Mutations at the interface of a nanobody designed against archaeal elongation factor 1-beta

Target, archaeal elongation factor 1-beta (possibly a single domain): MGEFVALIDVVPEDIDVDFEDFVSKLKNVLPDNVVIEHYEIKPVAFGLKKARVRVRYPEEWGGTDRVEELLGQVEGIQGIEGIAFSKA

Starting nanobody (VHH): ELQLVESGGGLVQAGGSLTVSCAASGFTGRIERQGWSRQAPGKERELVAMITDMVLLKYADTVEGRFTISRDNAKNTLYLQMNSLKPEDTAMYYCVAASTRDTPGGPRYLVYWGQGTQVTVSG

Predicted starting complex, target first:
Amino acid sequence: MGEFVALIDVVPEDIDVDFEDFVSKLKNVLPDNVVIEHYEIKPVAFGLKKARVRVRYPEEWGGTDRVEELLGQVEGIQGIEGIAFSKA
Amino acid sequence: ELQLVESGGGLVQAGGSLTVSCAASGFTGRIERQGWSRQAPGKERELVAMITDMVLLKYADTVEGRFTISRDNAKNTLYLQMNSLKPEDTAMYYCVAASTRDTPGGPRYLVYWGQGTQVTVSG
């Protein structure tokens, strides 16, 4: 019944990434009950940027590990990290 | 964890030269990129110079031709030689490195910063 909302950072391998396309690929590996609600583009270092995605998912999954495993199926990711989660 | 310690900062007159150093120690994966960023009072951090596996060098336009980045692999130390210094080069200079570490939950892209060394150019 309940859901969690998490912030997850996803760092692409390339510097010049189309983030609408990148996030679309992230959405495509998620099941219907896991939804990216929003994302922000954040600087990392050396000209590299990341997507900080806000993801809603079933509370019985607990922490962010399952969501991270799913997102990690997308090619071209060099970093993925759960930042925070809380009950929605 | 990778630790970065800068040294060599100080006060120098305009037109002078200074070399800052960054010693790396501790556990690390592969260091993919290393470099120097600087922050003047009231300004954002600015990438000054970077190096990747000794193959690609990049400099900010404002320092090109005056600054040289180099690395001594035997000492695990990164250098920034600064020549023809100008008052606008006054800033805290930070060593920065990036590394990837594999974890059970996927790769982590880790960025490490030193505490900085102050460079002040007078005149």
């Amino acid at each position: 019944m309940g859901e969690f909302v998490a912030l997850i950072d996803v760092v692409p391998e390339d510097i010049d990434v189309d983030f609408e396309d990148f996030v679309s690929k992230l959405k495509n590996v998620l099941p219907d009950n896991v939804v990216i609600e929003h994302y922000e583009i954040k600087p990392v270092a050396f000209g590299l940027k990341k997507a900080r995605v806000r993801v809603r998912y079933p509370e019985e999954w607990g922490g962010t590990d399952r969501v991270e495993e799913l997102l990690g199926q997308v090619e071209g990711i060099q970093g993925i990290e759960g930042i925070a989660f809380s009950k929605a | 964890e990778l630790q970065l310690v800068e040294s060599g900062g100080g006060l120098v007159q305009a037109g002078g030269s200074l070399t800052v150093s960054c010693a790396a120690s501790g556990f690390t994966g592969r260091i993919e990129r290393q470099g120097w960023s600087r922050q003047a009072p009231g300004k954002e951090r600015e990438l000054v110079a970077m190096i990747t596996d000794m193959v690609l060098l990049k400099y900010a336009d404002t320092v090109e031709g005056r600054f040289t980045i180099s690395r001594d692999n035997a000492k695990n130390t990164l250098y920034l030689q600064m020549n023809s210094l100008k008052p606008e080069d006054t800033a805290m200079y930070y060593c920065v490195a990036a590394s990837t570490r594999d974890t059970p939950g996927g790769p982590r892209y880790l960025v490490y910063w030193g505490q900085g060394t102050q460079v002040t150019v007078s005149g």

Residues are numbered sequentially along each chain, not by an antibody scheme. The target site includes Phe46 on a loop and Val11, Val44, Ala45, Leu48 and Gln78 to Glu81 on strands. Binder Arg33 (CDR1), Leu47 (framework), Met50 (CDR2), Val96 and Ala98 (both CDR3) gather around target Phe46, while CDR3 residues Pro107, Arg108, Tyr109 and Val111 meet the strands. All structures and binding effects are computed, not measured. Each trial mutates the best binder so far, called the template.

1. Ala97Val/Ala98Met enlarges two CDR3 alanines, of which the first grazes target Phe46 and the second rests against it. Basically, the pair pushes predicted binding upward, and it enters the template. Val97 remains marginal, whereas Met98 reaches target Leu48 and Gln78 as well as Phe46. Binder Arg33 gains contact with target Leu48 and hydrogen bonds to Gln78 and the Glu13 backbone. Binder Arg108 leaves target Glu81, and binder Tyr109 leaves target Val44 and Leu48. Fuller packing around Phe46 may help, but neither mutation is tested alone.

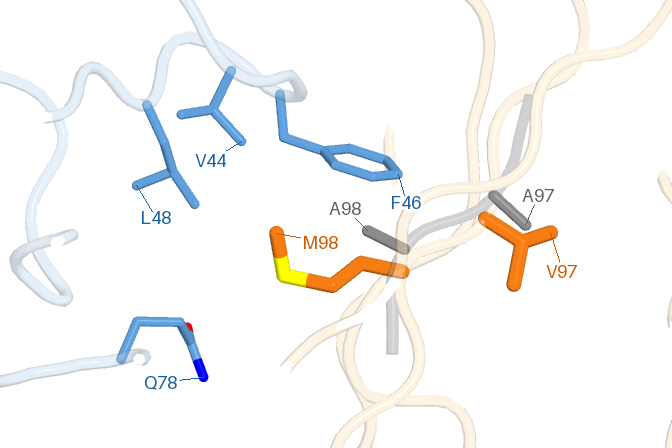
Ala98Met and Ala97Val near target Val44, Phe46, Leu48 and Gln78, with old side chains gray, new ones orange and target residues blue. These views use one predicted model apiece and draw its polar contacts as dashes; the text goes by what most predictions agree on, which may be fewer bonds.

2. Glu32Val/Arg108Thr removes two charges. In CDR1, Glu32 only brushes target Gln78, while Arg108 forms a salt bridge with target Glu68 and a hydrogen bond to the Ile80 backbone. If the pair is applied, binding is expected to go down, so the template stays. Val32 is still peripheral, and Thr108 scarcely reaches target Gly79 and Ile80. The likely cost is that a short, neutral side chain cannot replace arginine's polar contacts.

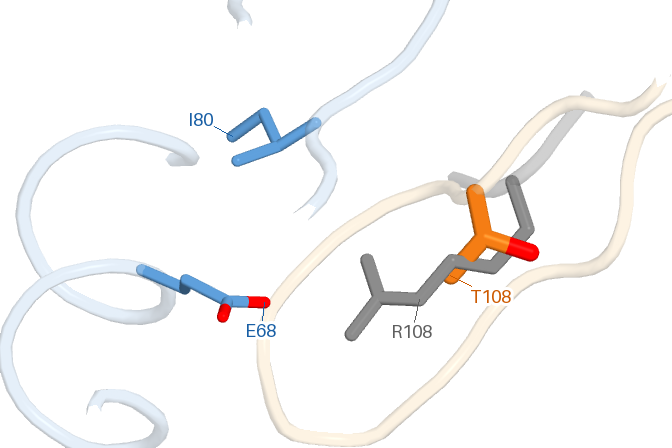
Arg108Thr beside target Glu68 and Ile80.

3. Met98Leu/Pro107Arg alters two CDR3 contacts. Met98 lies against target Phe46, Leu48 and Gln78, and Pro107 covers target Ile77 to Gly79 while sharing a backbone hydrogen bond with Ile80. Against the target, the pair makes for a worse predicted binder. Leu98 loses target Leu48, Arg107 keeps only the backbone bond, and binder Arg108 loses its salt bridge. Proline may both supply packing and hold its neighbor in position.

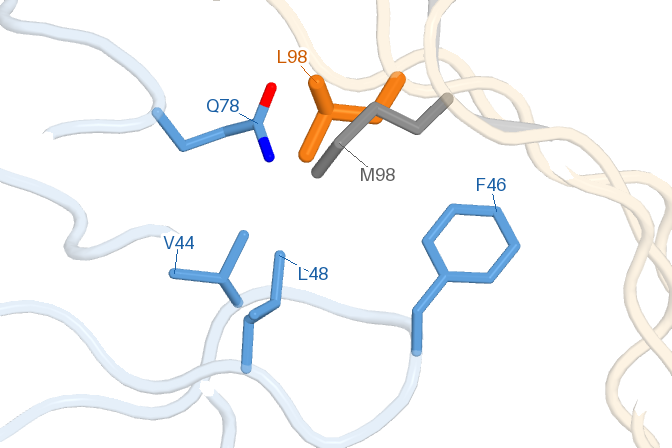
Met98Leu among target Val44, Phe46, Leu48 and Gln78.

4. Gln34Ile/Tyr109Gln replaces a CDR1 residue at the edge of target Phe46 and a ring that rests on target Val11 and Gly79. Basically, these mutations push modelled binding sharply downward. No reliable bound arrangement emerges, so new contacts cannot be assigned. Flexible, polar glutamine is plausibly a poor substitute for an aromatic ring on this nonpolar surface.

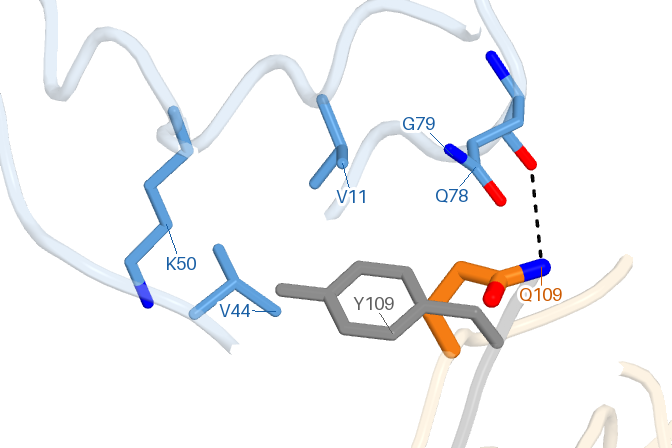
Tyr109Gln with target Val11, Val44, Lys50, Gln78 and Gly79.

5. Pro107Arg/Val111Thr changes the proline over target Ile77 to Gly79 and the valine against target Ala45. If both are applied, binding is predicted to fall steeply. The complex cannot be modelled with confidence. Arg107 accompanies a smaller loss in trial 3, so placing a hydroxyl beside target Ala45 may add a penalty, although the two variants also differ at binder position 98.

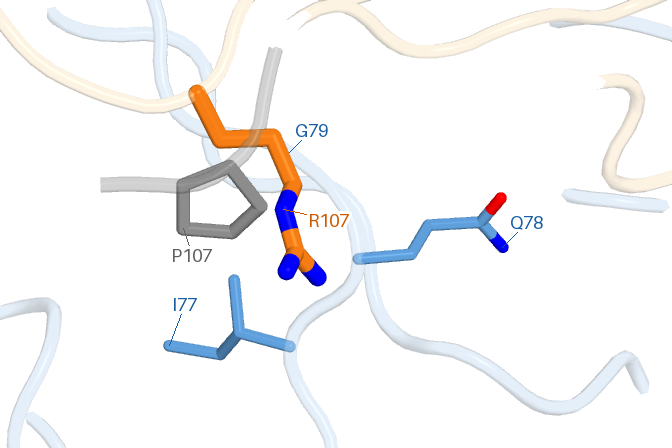
Pro107Arg alongside target Ile77, Gln78 and Gly79.

6. Met98Leu/Arg108Val exchanges the methionine on target Phe46, Leu48 and Gln78 and the arginine bonded to target Glu68 and Ile80. The combination makes for a much worse predicted binder, whose placement is uncertain. Valine can form neither a salt bridge nor a side-chain hydrogen bond, which may compound the reduced reach of leucine seen in trial 3.

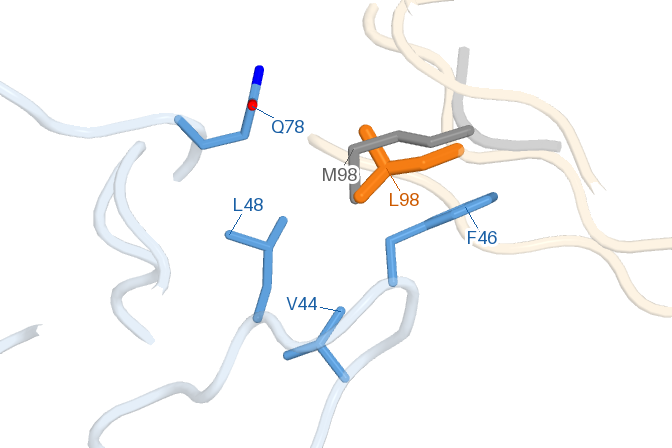
Met98Leu near target Val44, Phe46, Leu48 and Gln78.

7. Gly35Ile/Thr100Asn/Gly105Thr affects three glancing contacts, respectively with target Phe46, with Gln78, and with Glu68 and Glu69. Basically, the set pushes computed binding far downward. There is no dependable model of the complex, and such light starting contacts do not explain the loss. Replacing glycines with branched residues could crowd the nanobody or strain its backbone.

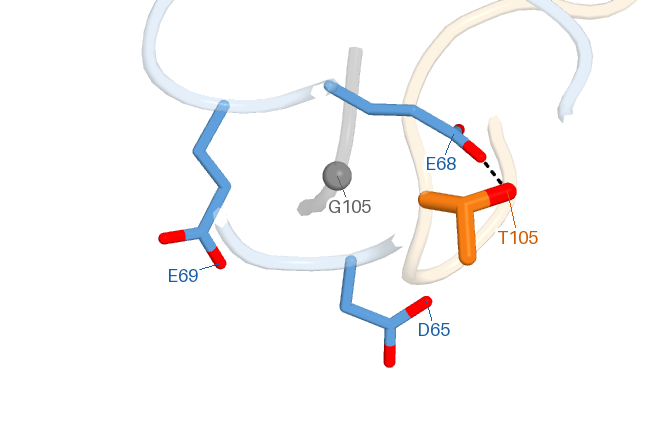
Gly105Thr facing target Asp65, Glu68 and Glu69.

8. Met50Leu/Arg108Tyr alters a CDR2 contact with target Phe46 and the arginine that engages target Glu68 and Ile80. If the binder takes both, binding is expected to drop substantially. The bound geometry is unresolved. Loss of the positive charge is again a plausible cause, and branched leucine may also fit the target's ring less well than flexible methionine.

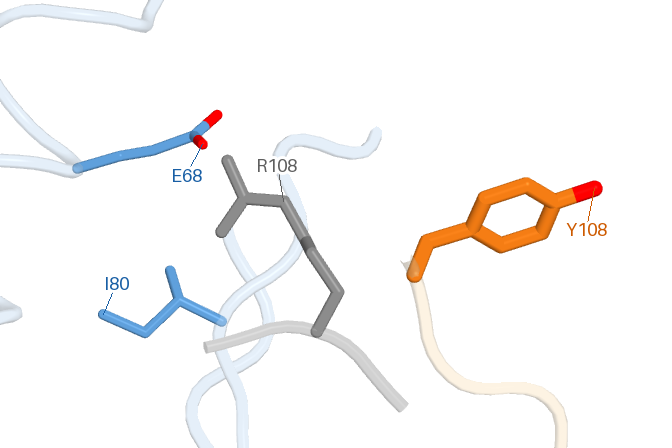
Arg108Tyr, superimposed on the template's pose, with target Glu68 and Ile80.

9. Arg33Ile/Gln34Met makes CDR1 more hydrophobic. Arg33 lies against target Phe46 and Leu48 and hydrogen-bonds to Gln78 and the Glu13 backbone, whereas Gln34 hardly meets target Phe46. Against the target, the pair makes for a far poorer predicted binder, with no trustworthy contacts to inspect. Arginine offers both a long packing surface and a hydrogen-bonding tip, and isoleucine probably cannot stand in for that combination.

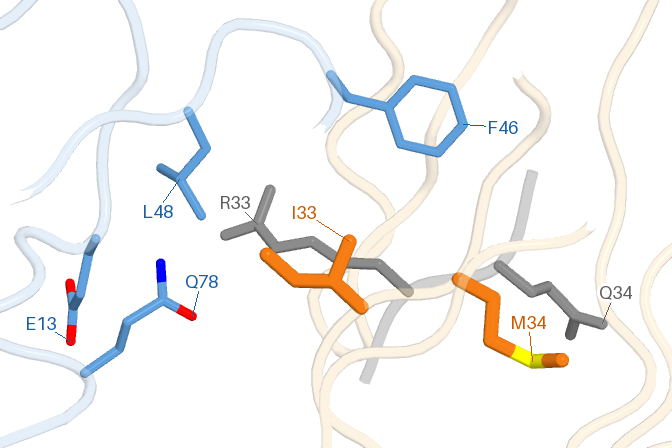
Arg33Ile and Gln34Met near target Glu13, Phe46, Leu48 and Gln78.

10. Met98Ala/Gly105Pro/Tyr109Phe changes three CDR3 residues. Met98 contacts target Phe46, Leu48 and Gln78, Gly105 skims target Glu68 and Glu69, and Tyr109 rests on target Val11 and Gly79. Basically, the set pushes predicted binding upward, and all three mutations are carried forward. Ala98 retains only target Phe46, Pro105 settles against the target's helical Asp65, Glu68 and Glu69, and Phe109 covers target Val11, Val44, Leu48 and Gln78. Binder Arg108 regains target Glu81, while binder Arg33 loses its hydrogen bonds and Pro107 leaves target Gly79. Proline may stiffen the loop, and a ring without a hydroxyl may better suit the nonpolar patch, but the contributions cannot be separated.

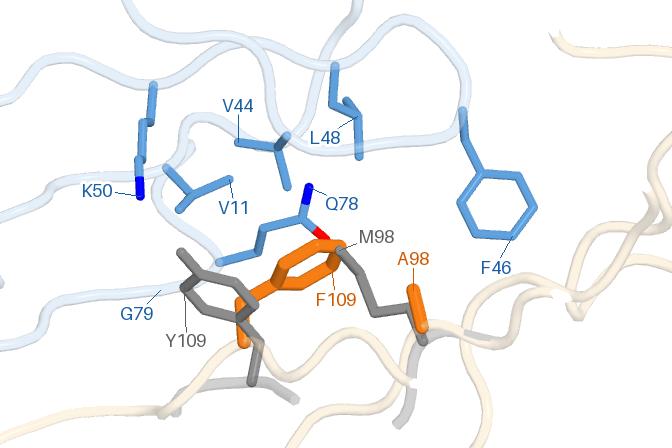
Tyr109Phe and Met98Ala with target Val11, Val44, Phe46, Leu48 and Gln78.

11. Arg33Phe/Phe109Gln replaces the arginine against target Phe46 and Leu48 and the ring over target Val11, Val44, Leu48 and Gln78. If the pair is applied, modelled binding goes down sharply. The nanobody cannot be placed reliably. As in trial 4, glutamine probably serves the hydrophobic patch poorly, and losing Arg33 may add to the cost.

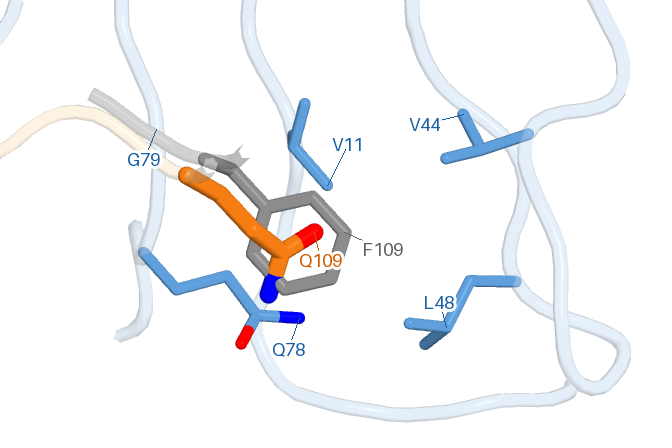
Phe109Gln, superimposed on the template's pose, with target Val11, Val44, Leu48, Gln78 and Gly79.

12. Thr52Arg/Arg108Lys changes a CDR2 threonine with no persistent target contact and an arginine that now touches target Glu81 and hydrogen-bonds to the Ile80 backbone. The pair makes for a better predicted binder and joins the template. Arg52 forms a salt bridge with target Asp14, while Lys108 forms one with target Glu68 and keeps the Ile80 bond. Binder Arg33 recovers its bond to the target Glu13 backbone. Matching separate acidic sites with positive charges likely accounts for the joint gain.

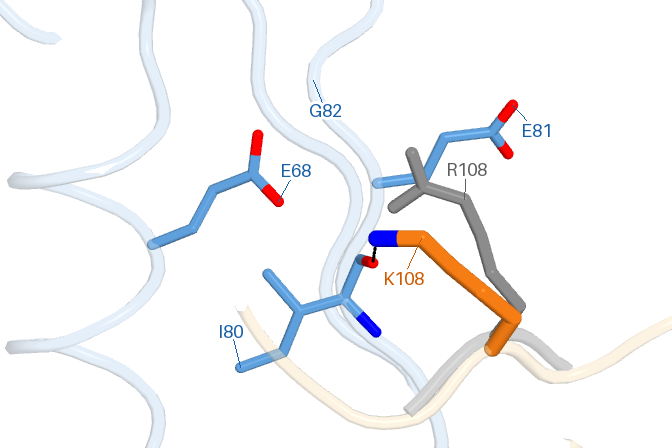
Arg108Lys beside target Glu68, Ile80, Glu81 and Gly82.

13. Arg52Trp/Thr100Gln replaces the partner of target Asp14 and a threonine at the fringe of target Gln78. Basically, the pair pushes expected binding downward. Trp52 finds no lasting contact, Gln100 remains marginal, and binder Phe109 loses target Val11. A bulky, neutral ring apparently offers nothing in exchange for the salt bridge.

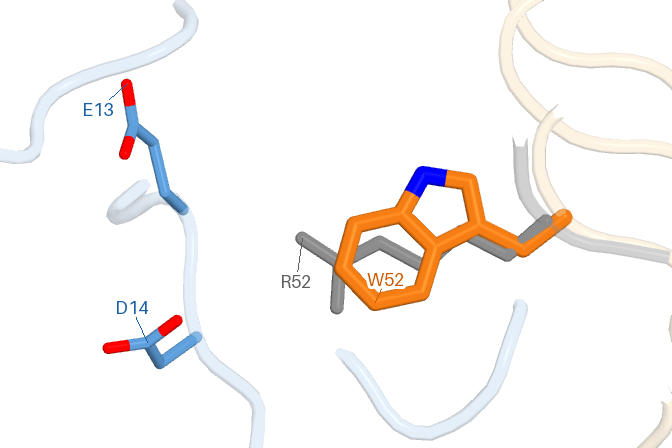
Arg52Trp near target Glu13 and Asp14.

14. Arg33Ile/Pro105Gly/Phe109Tyr alters the arginine on target Glu13, Phe46 and Leu48, the proline on the target helix, and the ring on the patch around target Val11. If all three are applied, binding is predicted to go far down. No credible complex results. Gly105 and Tyr109 are both tolerated in earlier templates, which casts suspicion on Ile33, although the two reversions may also contribute.

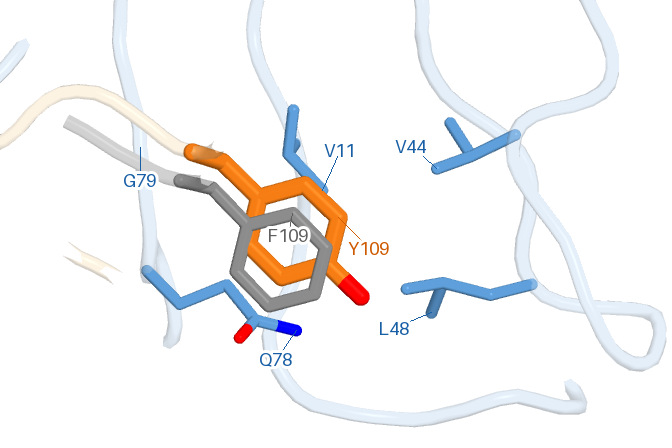
Phe109Tyr among target Val11, Val44, Leu48, Gln78 and Gly79.

15. Pro107Phe/Lys108Leu replaces neighbors that both hydrogen-bond to the target Ile80 backbone. The proline also rests on target Gln78, and the lysine pairs with target Glu68. Against the target, the mutations make for a much weaker predicted binder. Phe107 keeps the backbone bond and spreads over target Ile77 to Gly79, but Leu108 merely leans on target Glu81. The wider packing seemingly cannot repay the loss of lysine's polar bonds and proline's rigidity.

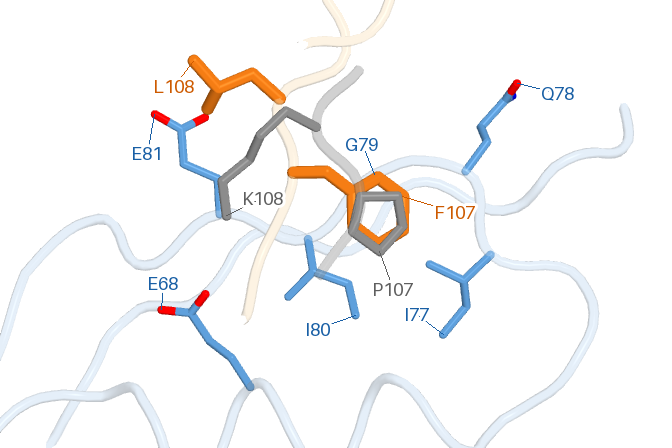
Pro107Phe and Lys108Leu with target Glu68 and Ile77 to Glu81.

16. Arg33Ile/Pro105Gly/Pro107Ala removes the arginine on target Glu13, Phe46 and Leu48, along with the prolines on the target helix and target Gln78. Basically, the set pushes computed binding steeply downward. The binding mode is too uncertain to describe. Without these prolines CDR3 may be more costly to order, on top of any loss from shortening residue 33.

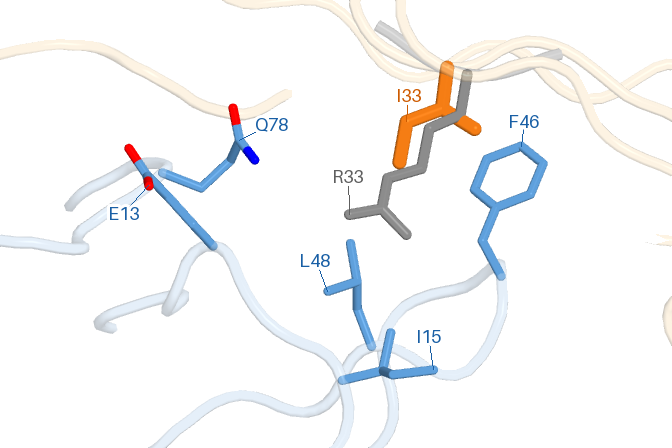
Arg33Ile near target Glu13, Ile15, Phe46, Leu48 and Gln78.

17. Ala98Tyr/Pro105Asn changes the alanine against target Phe46 and the proline against target Asp65, Glu68 and Glu69. If the pair is applied, binding is expected to fall greatly. Tyr98 contacts target Val44, Phe46, Leu48 and Gln78 and hydrogen-bonds to the Gln78 backbone. Asn105 keeps the helix contacts and adds a hydrogen bond to target Asp65. However, binder Lys108 loses its bond to target Ile80, and binder Phe109 shifts from target Val44 and Leu48 toward Asp9, Gly79 and Ile80. The added contacts do not explain the decline, but tyrosine may displace Phe109 while asparagine loosens the loop.

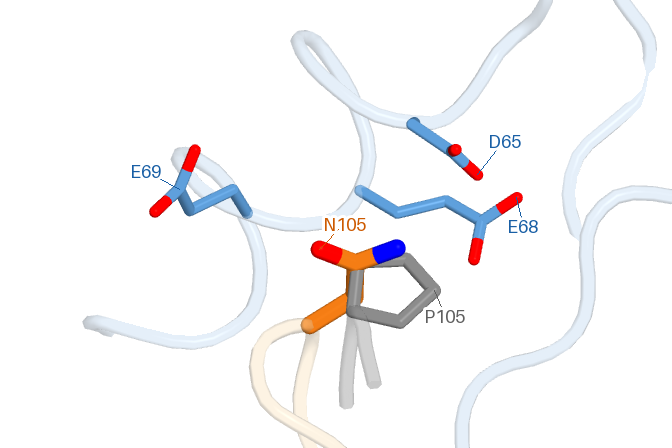
Pro105Asn facing target Asp65, Glu68 and Glu69.

The best design is the template from trial 12, which differs from the start by Thr52Arg/Ala97Val/Gly105Pro/Arg108Lys/Tyr109Phe. It is predicted to bind far better than the starting nanobody, and its interface is modelled with moderate confidence.

Final nanobody: ELQLVESGGGLVQAGGSLTVSCAASGFTGRIERQGWSRQAPGKERELVAMIRDMVLLKYADTVEGRFTISRDNAKNTLYLQMNSLKPEDTAMYYCVVASTRDTPPGPKFLVYWGQGTQVTVSG

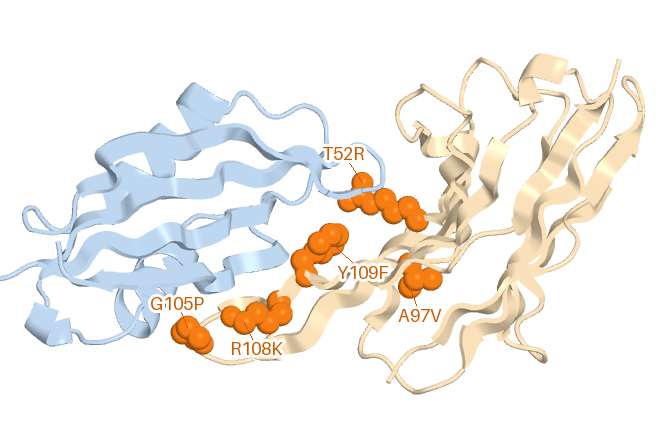
The whole final complex, with the target pale blue, the binder pale orange and side chains that differ from the start as orange spheres.

The predictions favor a binder that encloses target Phe46 and pairs positive charges with the surrounding acidic residues. Binder Arg33, Leu47, Met50, Val96 and Ala98 form the enclosure, with methionine also accommodated at 98. Binder position 109 is best served by an aromatic ring, phenylalanine in the final design, over target Val11, Val44 and Leu48, while binder Val111 covers target Ala45. Prolines are favored at binder positions 105 and 107, against the target helix and strand. Long, basic side chains suit binder positions 52 and 108, which reach target Asp14 and Glu68, respectively.

The predictions disfavor neutral residues at binder position 108, hydrophobic replacements for Arg33 or Arg52, glutamine at 109, removal of either proline, and a ring as large as tyrosine at 98, even where contacts are added. Because every trial combines mutations, each of these preferences remains an inference.